Scientist: This site on bacterial L-serine dehydratase mixes nonpolar patches with charged side chains and exposed backbone. A binder has to cover the greasy parts while replacing the hydrogen bonds that polar groups lose when water leaves. How does an 86-residue minibinder approach that?

The target is: MFTYEYTTLRELQEHADQSGLTLSEVVVRHEMETAEASETDVRALMASRLDVFRESVAAGLNDTGRSVSGLVGGDAAKLQAQQALLLGPLAHKAAVYALAVSEANAKMFKVVACPTAGSCGIVPAVLMAAAEELEATEEQRVNALFTAAGIGAVVSRNATVAGAVGGCQAECGTAAGMAAAAVAELAGGSNEAVMHAFALCLKNVLGLACDPVAGLVEVPCVKRNAVFAVMAVAAAEMALAGVRSVIPPDEVIEAMAEIGRLMPVALKETSDGGLAKTKTGKEITKRLEKEMNKN

The starting binder is: MTNKELAQYKVEALEAKSKEEVKEVIEKYAEISGNKELMLLKLKNTFIPGIHFVEVGDEEEIVDYIIKNKDKLEDIKEVFEKYLSQ

Backbone model:
């Protein structure tokens, strides 16, 4: 019988509020109970994910070559070389890091699925950019990841995180909401502010299709990771200022799930809809088929 | 590869019963497409939802995940099966 069992975001928050804990502290305790592991072991495993985040960012920034398809590559380095003209330093860095990790994924470098490989750029980018600007400790970074993981687990239980099932709202939208919650906690937000950062972020992208060109998580996916990293920062900023979602976080998850059920199969990673079905998308698909069949 | 052939690939990968059978499906479709790395990327990006922050980068990790988590991936398979029936 577990003390820190939760199946909804409301229950997760109730555990934290009633015990005087942060959301991350509840998630750590939940993981200790379910894994029958020490706090040291649970934290060490999550800390190893930070090392992979750093490696993925470095790979994407240092390897400026194109992906095997030729569709992406080198954009993270290009943006990094440009001084921020329109974004503040934190948001610019988040966009750079999101491009880097997503480009690394497209080249088969090791990434952390959070919650998917196709959305792998968002959580690392937001966390690393915010942690650097806030001078967060390693322990604070690990705590933020536990909060992200706890929220992702609830979304997975009550809806989906897979783009093939729920569209990119479920994949990149959830990743952005997880990142918004993580960085709101990292910045000292209350448990309530963290939950509203998630809700404010995810609700903006309900209905977003999964429409990769040529069946590759490159177009639009690499650049989508960067835009969603910036959106996550904006949602966290609003929540920290006291802006609240009128629709409760769990109900945003329910709405996403309903929309996923209504979404046509053509928009569920089948490449038979959306951007994949444009004139240019189809031309790219045909070109790649010819180039690859020639070996 | 057509969109339907790509969907069939994903279904066959989930119907495989062992790591060796998944690798055989990958090799079959790598020969058809002419690019094994891209065929691996398509599985990596479809089948690895890692709510516990799963690390993944190579064929062995992808294949291990698919076999270990087949029951969790059934809803993904059903989407592609539905698409193939149209």
């Amino acid at each position: 019988m577990f003390t820190y069992e939760y199946t909804t975001l409301r229950e997760l928050q109730e555990h934290a509020d009633q015990s005087g804990l942060t959301l991350s502290e509840v998630v750590v305790r939940h993981e200790m109970e379910t894994a029958e592991a020490s706090e040291t072991d649970v934290r060490a495993l999550m800390a190893s994910r930070l090392d992979v985040f750093r490696e993925s960012v470095a790979a994407g920034l240092n390897d400026t070559g194109r992906s095997v398809s030729g569709l992406v590559g080198g954009d993270a380095a290009k943006l990094q070389a440009q001084q921020a003209l329109l974004l503040g330093p934190l948001a610019h860095k988040a966009a750079v890091y999101a491009l880097a990790v997503s480009e690394a994924n497209a080249k088969m470098f090791k990434v952390v699925a959070c919650p998917t490989a196709g959305s792998c750029g968002i959580v690392p980018a937001v966390l690393m950019a915010a942690a650097e600007e806030l001078e967060a400790t390693e322990e604070q970074r690990v705590n933020a990841l536990f909060t992200a993981a706890g929220i992702g687990a609830v979304v997975s239980r009550n809806a989906t995180v897979a783009g093939a099932v729920g569209g990119c709202q479920a994949e990149c939208g959830t990743a952005a909401g997880m990142a918004a919650a993580a960085v709101a906690e990292l910045a000292g937000g209350s448990n309530e502010a963290v939950m509203h950062a998630f809700a404010l972020c995810l609700k903006n992208v309900l209905g977003l299709a999964c429409d990769p060109v040529a069946g590759l998580v490159e177009v639009p996916c690499v650049k989508r990771n960067a835009v969603f990293a910036v959106m996550a920062v904006a949602a966290a900023e609003m929540a920290l200022a006291g802006v609240r979602s009128v629709i409760p976080p769990d109900e945003v998850i329910e709405a996403m799930a309903e929309i996923g059920r209504l979404m046509p199969v053509a928009l569920k990673e089948t490449s038979d809809g959306g951007l994949a079905k444009t004139k240019t998308g189809k031309e790219i698909t045909k070109r790649l088929e010819k180039e690859m069949n020639k070996n | 590869m057509t969109n339907k052939e790509l969907a069939q690939y994903k279904v066959e990968a989930l119907e495989a019963k062992s790591k060796e059978e998944v690798k055989e499906v990958i090799e079959k479709y790598a020969e058809i497409s002419g690019n094994k790395e891209l065929m691996l990327l398509k599985l990596k990006n479809t089948f690895i939802p890692g709510i516990h922050f799963v690390e993944v980068g190579d064929e062995e990790e992808i294949v291990d995940y698919i076999i270990k988590n087949k029951d969790k991936l059934e809803d993904i398979k059903e989407v592609f099966e539905k698409y193939l029936s149209q």

Colleague: Mainly through its third and fourth helices and the loop and short strand between them. The structures and the changes in binding described here are computational predictions, not measured results. Each candidate is compared with the reference, the best design so far.

Scientist: What does I62V do, in the binder's fourth helix?

Colleague: It ranks worse. I62 only grazes target M108, and valine, one carbon shorter, makes no lasting contact with the target. So marginal a contact hardly explains the result, particularly as binder K44 gains contact with that methionine. The starting design remains the reference.

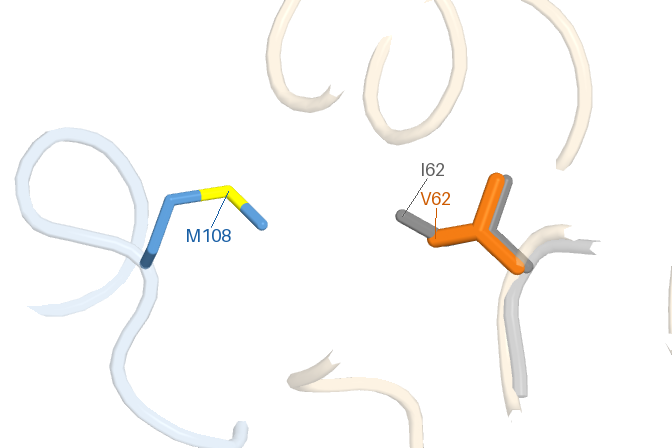
Binder mutation I62V beside target M108, with the old side chain gray, the new one orange and target residues blue. Here and below, any dashes link polar atoms that lie close in one sampled model; the description keeps to bonds found in a majority of the models.

Scientist: And S33V+K44G, in the second and third helices?

Colleague: Predicted affinity decreases sharply, so both are dropped. Binder K44 hydrogen-bonds to target N105 and the backbone of F109. Glycine loses both bonds and merely brushes target A117. Binder V33 gains a backbone hydrogen bond with target N293, but several contacts elsewhere disappear. Losing the lysine's bonds is a plausible cause, though the pair doesn't isolate it.

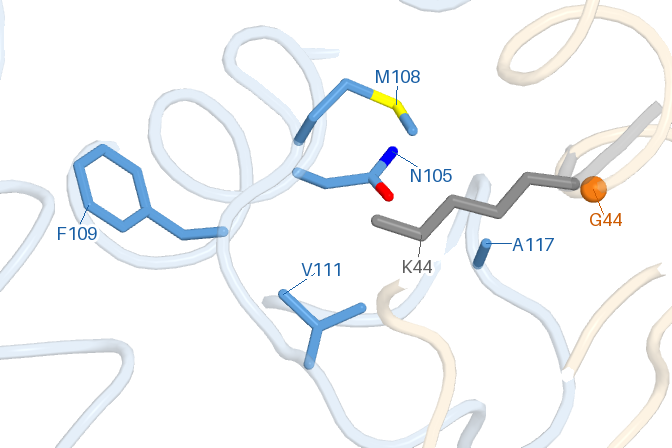
Binder mutation K44G with target N105, F109 and A117.

Scientist: What about reversing a charge in the third helix with E37K?

Colleague: It ranks about the same, and the reference stands. Either side chain lies against target V68 and M108. That suggests the contact uses the hydrocarbon stem they share, with little regard for the charge at the tip.

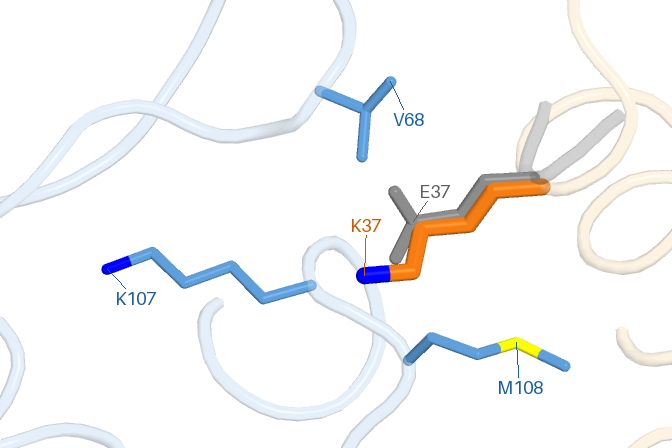
Binder mutation E37K with target V68, K107 and M108.

Scientist: How does N35L+K44Q fare?

Colleague: It is strongly disfavored by the calculation and isn't kept. In the loop before the third helix, binder L35 meets target M292 just as asparagine does. Binder Q44 still bonds to target N105 and touches A117, but loses the F109 backbone. Binder K42 also loses its bond to target A214. Both replacements of K44 give up the positive charge and the F109 bond, so I suspect these matter, although each comes with a second mutation.

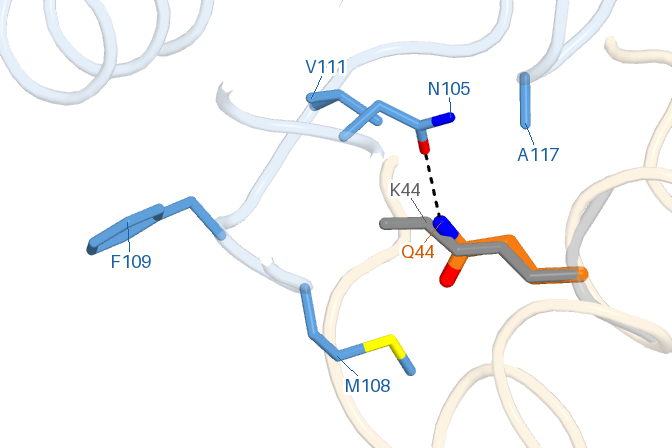
Binder mutation K44Q with target N105, F109 and A117.

Scientist: What happens with L41F+I51P, in the third helix and the loop after it?

Colleague: Predicted affinity increases, and this becomes the reference. Binder L41 touches target A106 and M108, while the larger phenylalanine also reaches N105, V217 and E218. Binder P51 keeps isoleucine's contact with target S156 but gives up A153. The aromatic ring may fill its space better, and proline may stiffen the loop, but their contributions can't be separated.

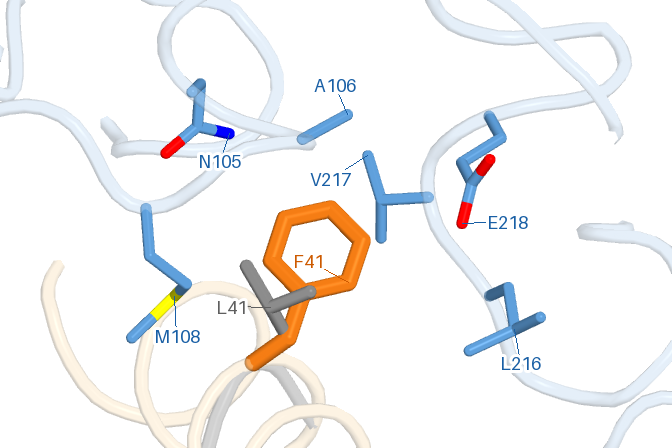
Binder mutation L41F with target N105, A106, M108, V217 and E218.

Scientist: And L40Y+F53M, in that same helix and loop?

Colleague: The prediction is essentially level, so neither is adopted. Binder position 40 only skims target M108 either way. Binder F53 sits in a largely nonpolar pocket that includes target M46, V112, C114, L145 and M178. Methionine keeps the pocket contacts except M178, along with the backbone bond to target R49. A flexible hydrophobic chain apparently can stand in for the ring.

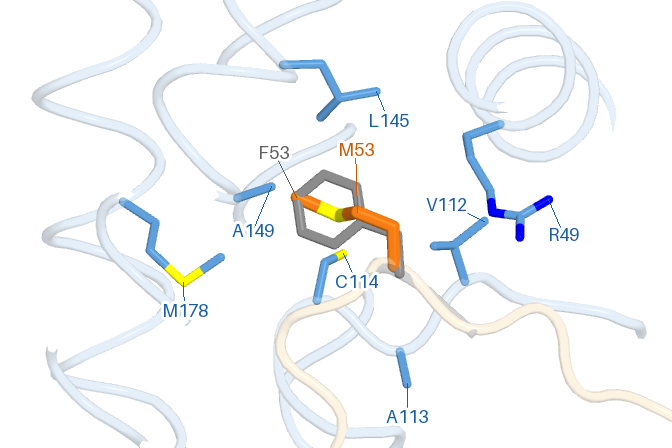
Binder mutation F53M with target R49, V112, C114, L145 and M178.

Scientist: What about two tryptophans, F41W+Y83W?

Colleague: That candidate comes out behind in the prediction and is set aside. Binder W41 adds a hydrogen bond to target E218 but loses V217. In the fourth helix, W83 preserves tyrosine's contacts with target V265, T270 and D272, hydrogen bond included. Elsewhere, binder N45 loses its bond to the backbone of target G118. The bulkier rings may shift their neighbors, though either could be responsible.

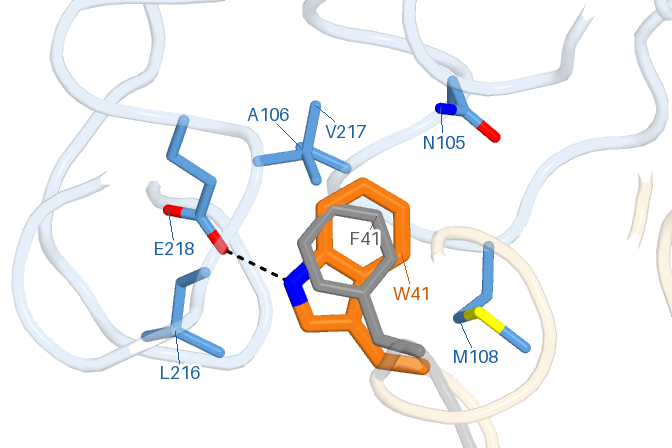
Binder mutation F41W with target M108, V217 and E218.

Scientist: How does V54L+Y83N compare?

Colleague: It is inferior by the score, so the reference holds. Binder position 54, on the strand, keeps its backbone pairing with target A113. The short N83 still hydrogen-bonds to target D272 and touches T270, but no longer reaches V265. Binder I48 also loses a backbone bond with target A117. Reduced coverage could contribute, but an effect of the leucine isn't excluded.

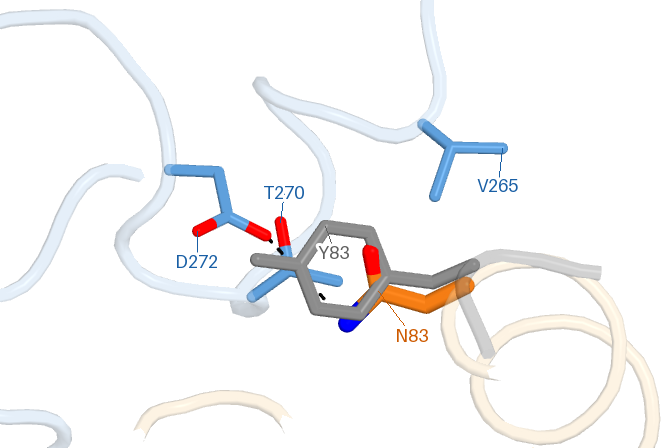
Binder mutation Y83N with target V265, T270 and D272.

Scientist: What does P49L do, in the loop before the strand?

Colleague: It is favored by the calculation and joins the reference. Binder P49 has only glancing contact with target P115, T116 and V161, whereas leucine rests against V161 and A162. Nearby, binder H52 gains contact with target A153, and binder E55 forms a salt bridge with target K110, though some other contacts go. This mutation comes alone, so it earns the credit, probably through better nonpolar contact or a resettled loop.

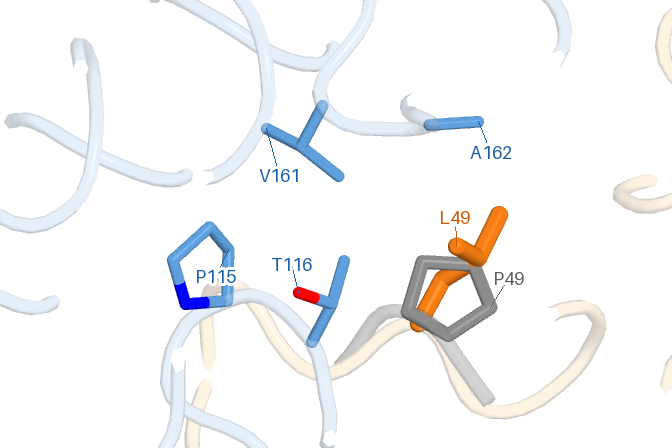
Binder mutation P49L with target P115, T116, V161 and A162.

Scientist: And I32L+E37Q, in the second and third helices?

Colleague: Predicted affinity hardly moves, and neither is retained. Binder position 32 loses a faint contact with target N293. Binder Q37 stays against target V68 but leaves M108. With negative, positive and neutral residues faring alike, charge at position 37 seems unimportant.

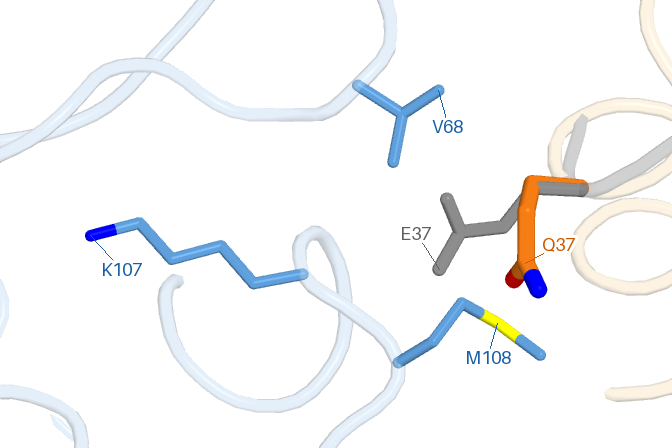
Binder mutation E37Q with target V68, K107 and M108.

Scientist: What comes of the loop mutations G34L+F53Y?

Colleague: The calculation has no clear preference, leaving the reference in place. Binder L34 trades glycine's backbone bond to target N295 for contact with M292 and N293. Binder Y53 stays in the pocket and adds hydrogen bonds to the backbone of target L145 and A149, while losing M178. Those bonds may only repay the cost of taking a hydroxyl out of water.

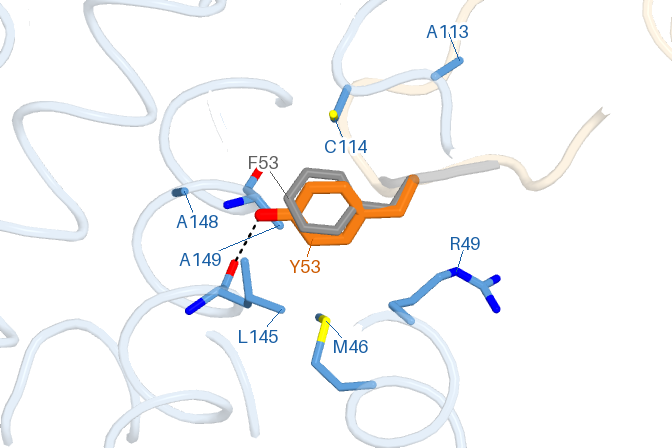
Binder mutation F53Y with target M46, R49, C114, L145 and A149.

Scientist: How about G50R+F80W, in the loop and fourth helix?

Colleague: It ranks far worse and is discarded. Binder R50 keeps glycine's backbone bond with target P115. Binder W80 keeps phenylalanine's contacts with target A164 and T270 and adds E269. The loop's contacts shift, with binder L49 exchanging target V161 for T116, but these changes don't explain so large a drop. Perhaps the loop needs glycine's flexibility, or tryptophan crowds the helix.

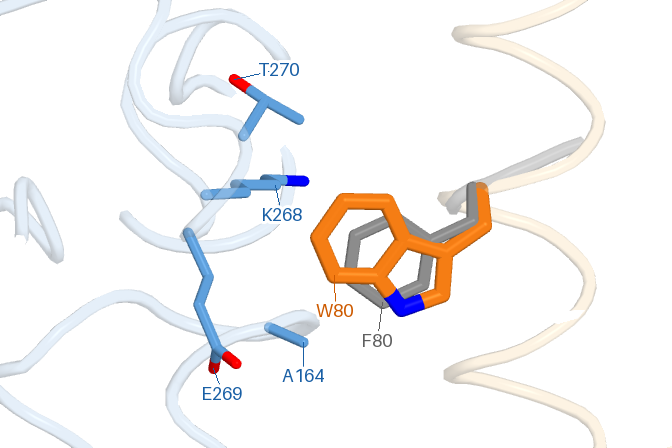
Binder mutation F80W with target A164, E269 and T270.

Scientist: And H52W+Y83K?

Colleague: It comes out roughly even, so the reference is unchanged. In the loop, binder W52 gives up histidine's hydrogen bond to target E31 and contact with A153, instead lying against V27, E31, F146 and A149. Binder K83 loses target V265 but forms a salt bridge with D272. Each site trades between polar and nonpolar interactions, so both may be neutral, or their effects may cancel.

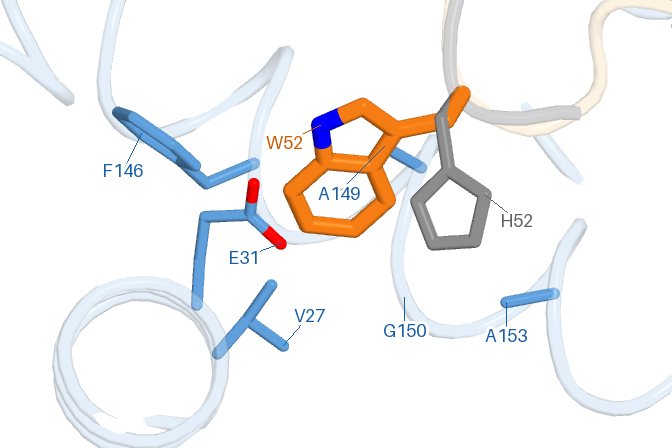
Binder mutation H52W with target V27, E31, F146 and A149.

Scientist: What about P51E+E55D, in the loop and strand?

Colleague: By the score it is about equal, and neither is carried forward. Binder E51 keeps proline's contacts, adds target A153 and hydrogen-bonds to S156. The shorter binder D55 retains the salt bridge to target R49 but loses S48, V52 and K110. Gains at one site may offset losses at the other, and proline doesn't appear essential.

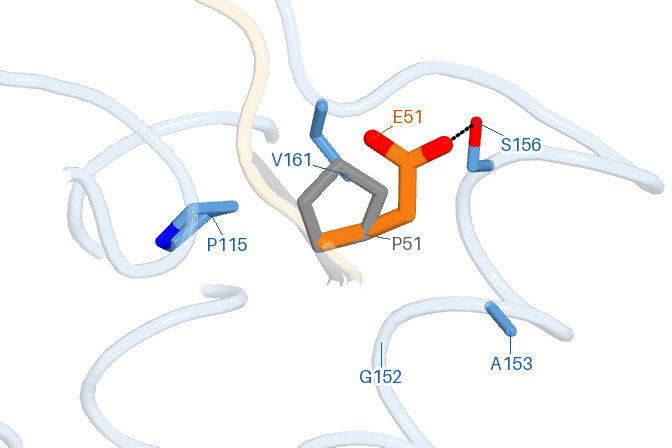
Binder mutation P51E with target G152, A153 and S156.

Scientist: Which design is best overall?

Colleague: The one carrying L41F+P49L+I51P. It ranks better than the start, and its interface is predicted with confidence.

Its sequence is: MTNKELAQYKVEALEAKSKEEVKEVIEKYAEISGNKELMLFKLKNTFILGPHFVEVGDEEEIVDYIIKNKDKLEDIKEVFEKYLSQ

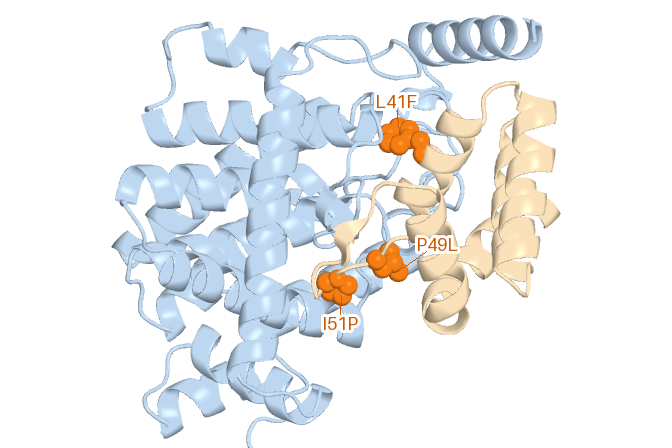
The final complex, with the target pale blue, the binder pale orange and the side chains from L41F+P49L+I51P as orange spheres.

Scientist: So what does this target want from a binder?

Colleague: The predictions favor well-fitted hydrophobic side chains around preserved polar contacts. On the binder's third helix, that means lysine at 44 bonding to target N105 and F109, and phenylalanine at 41 reaching target V217, a choice favored together with proline at 51. In the loop, leucine at 49 against target V161 and A162 has the clearest support. Position 53 suits a large, mostly nonpolar residue, with phenylalanine, methionine and tyrosine all accommodated.

In the model, the binder's strand pairs with the backbone of target V111 and A113, while an acidic residue at binder position 55 meets target R49. The fourth helix covers target A164 and V165 with hydrophobic residues, and its position 83 can engage target D272 through tyrosine or lysine.

The predictions argue against replacing binder K44 or trimming I62 to valine. They also disfavor G50R+F80W, F41W+Y83W and V54L+Y83N as pairs. Extra bulk or an added hydrogen bond does not reliably raise predicted affinity, so each should be weighed against the contacts it displaces.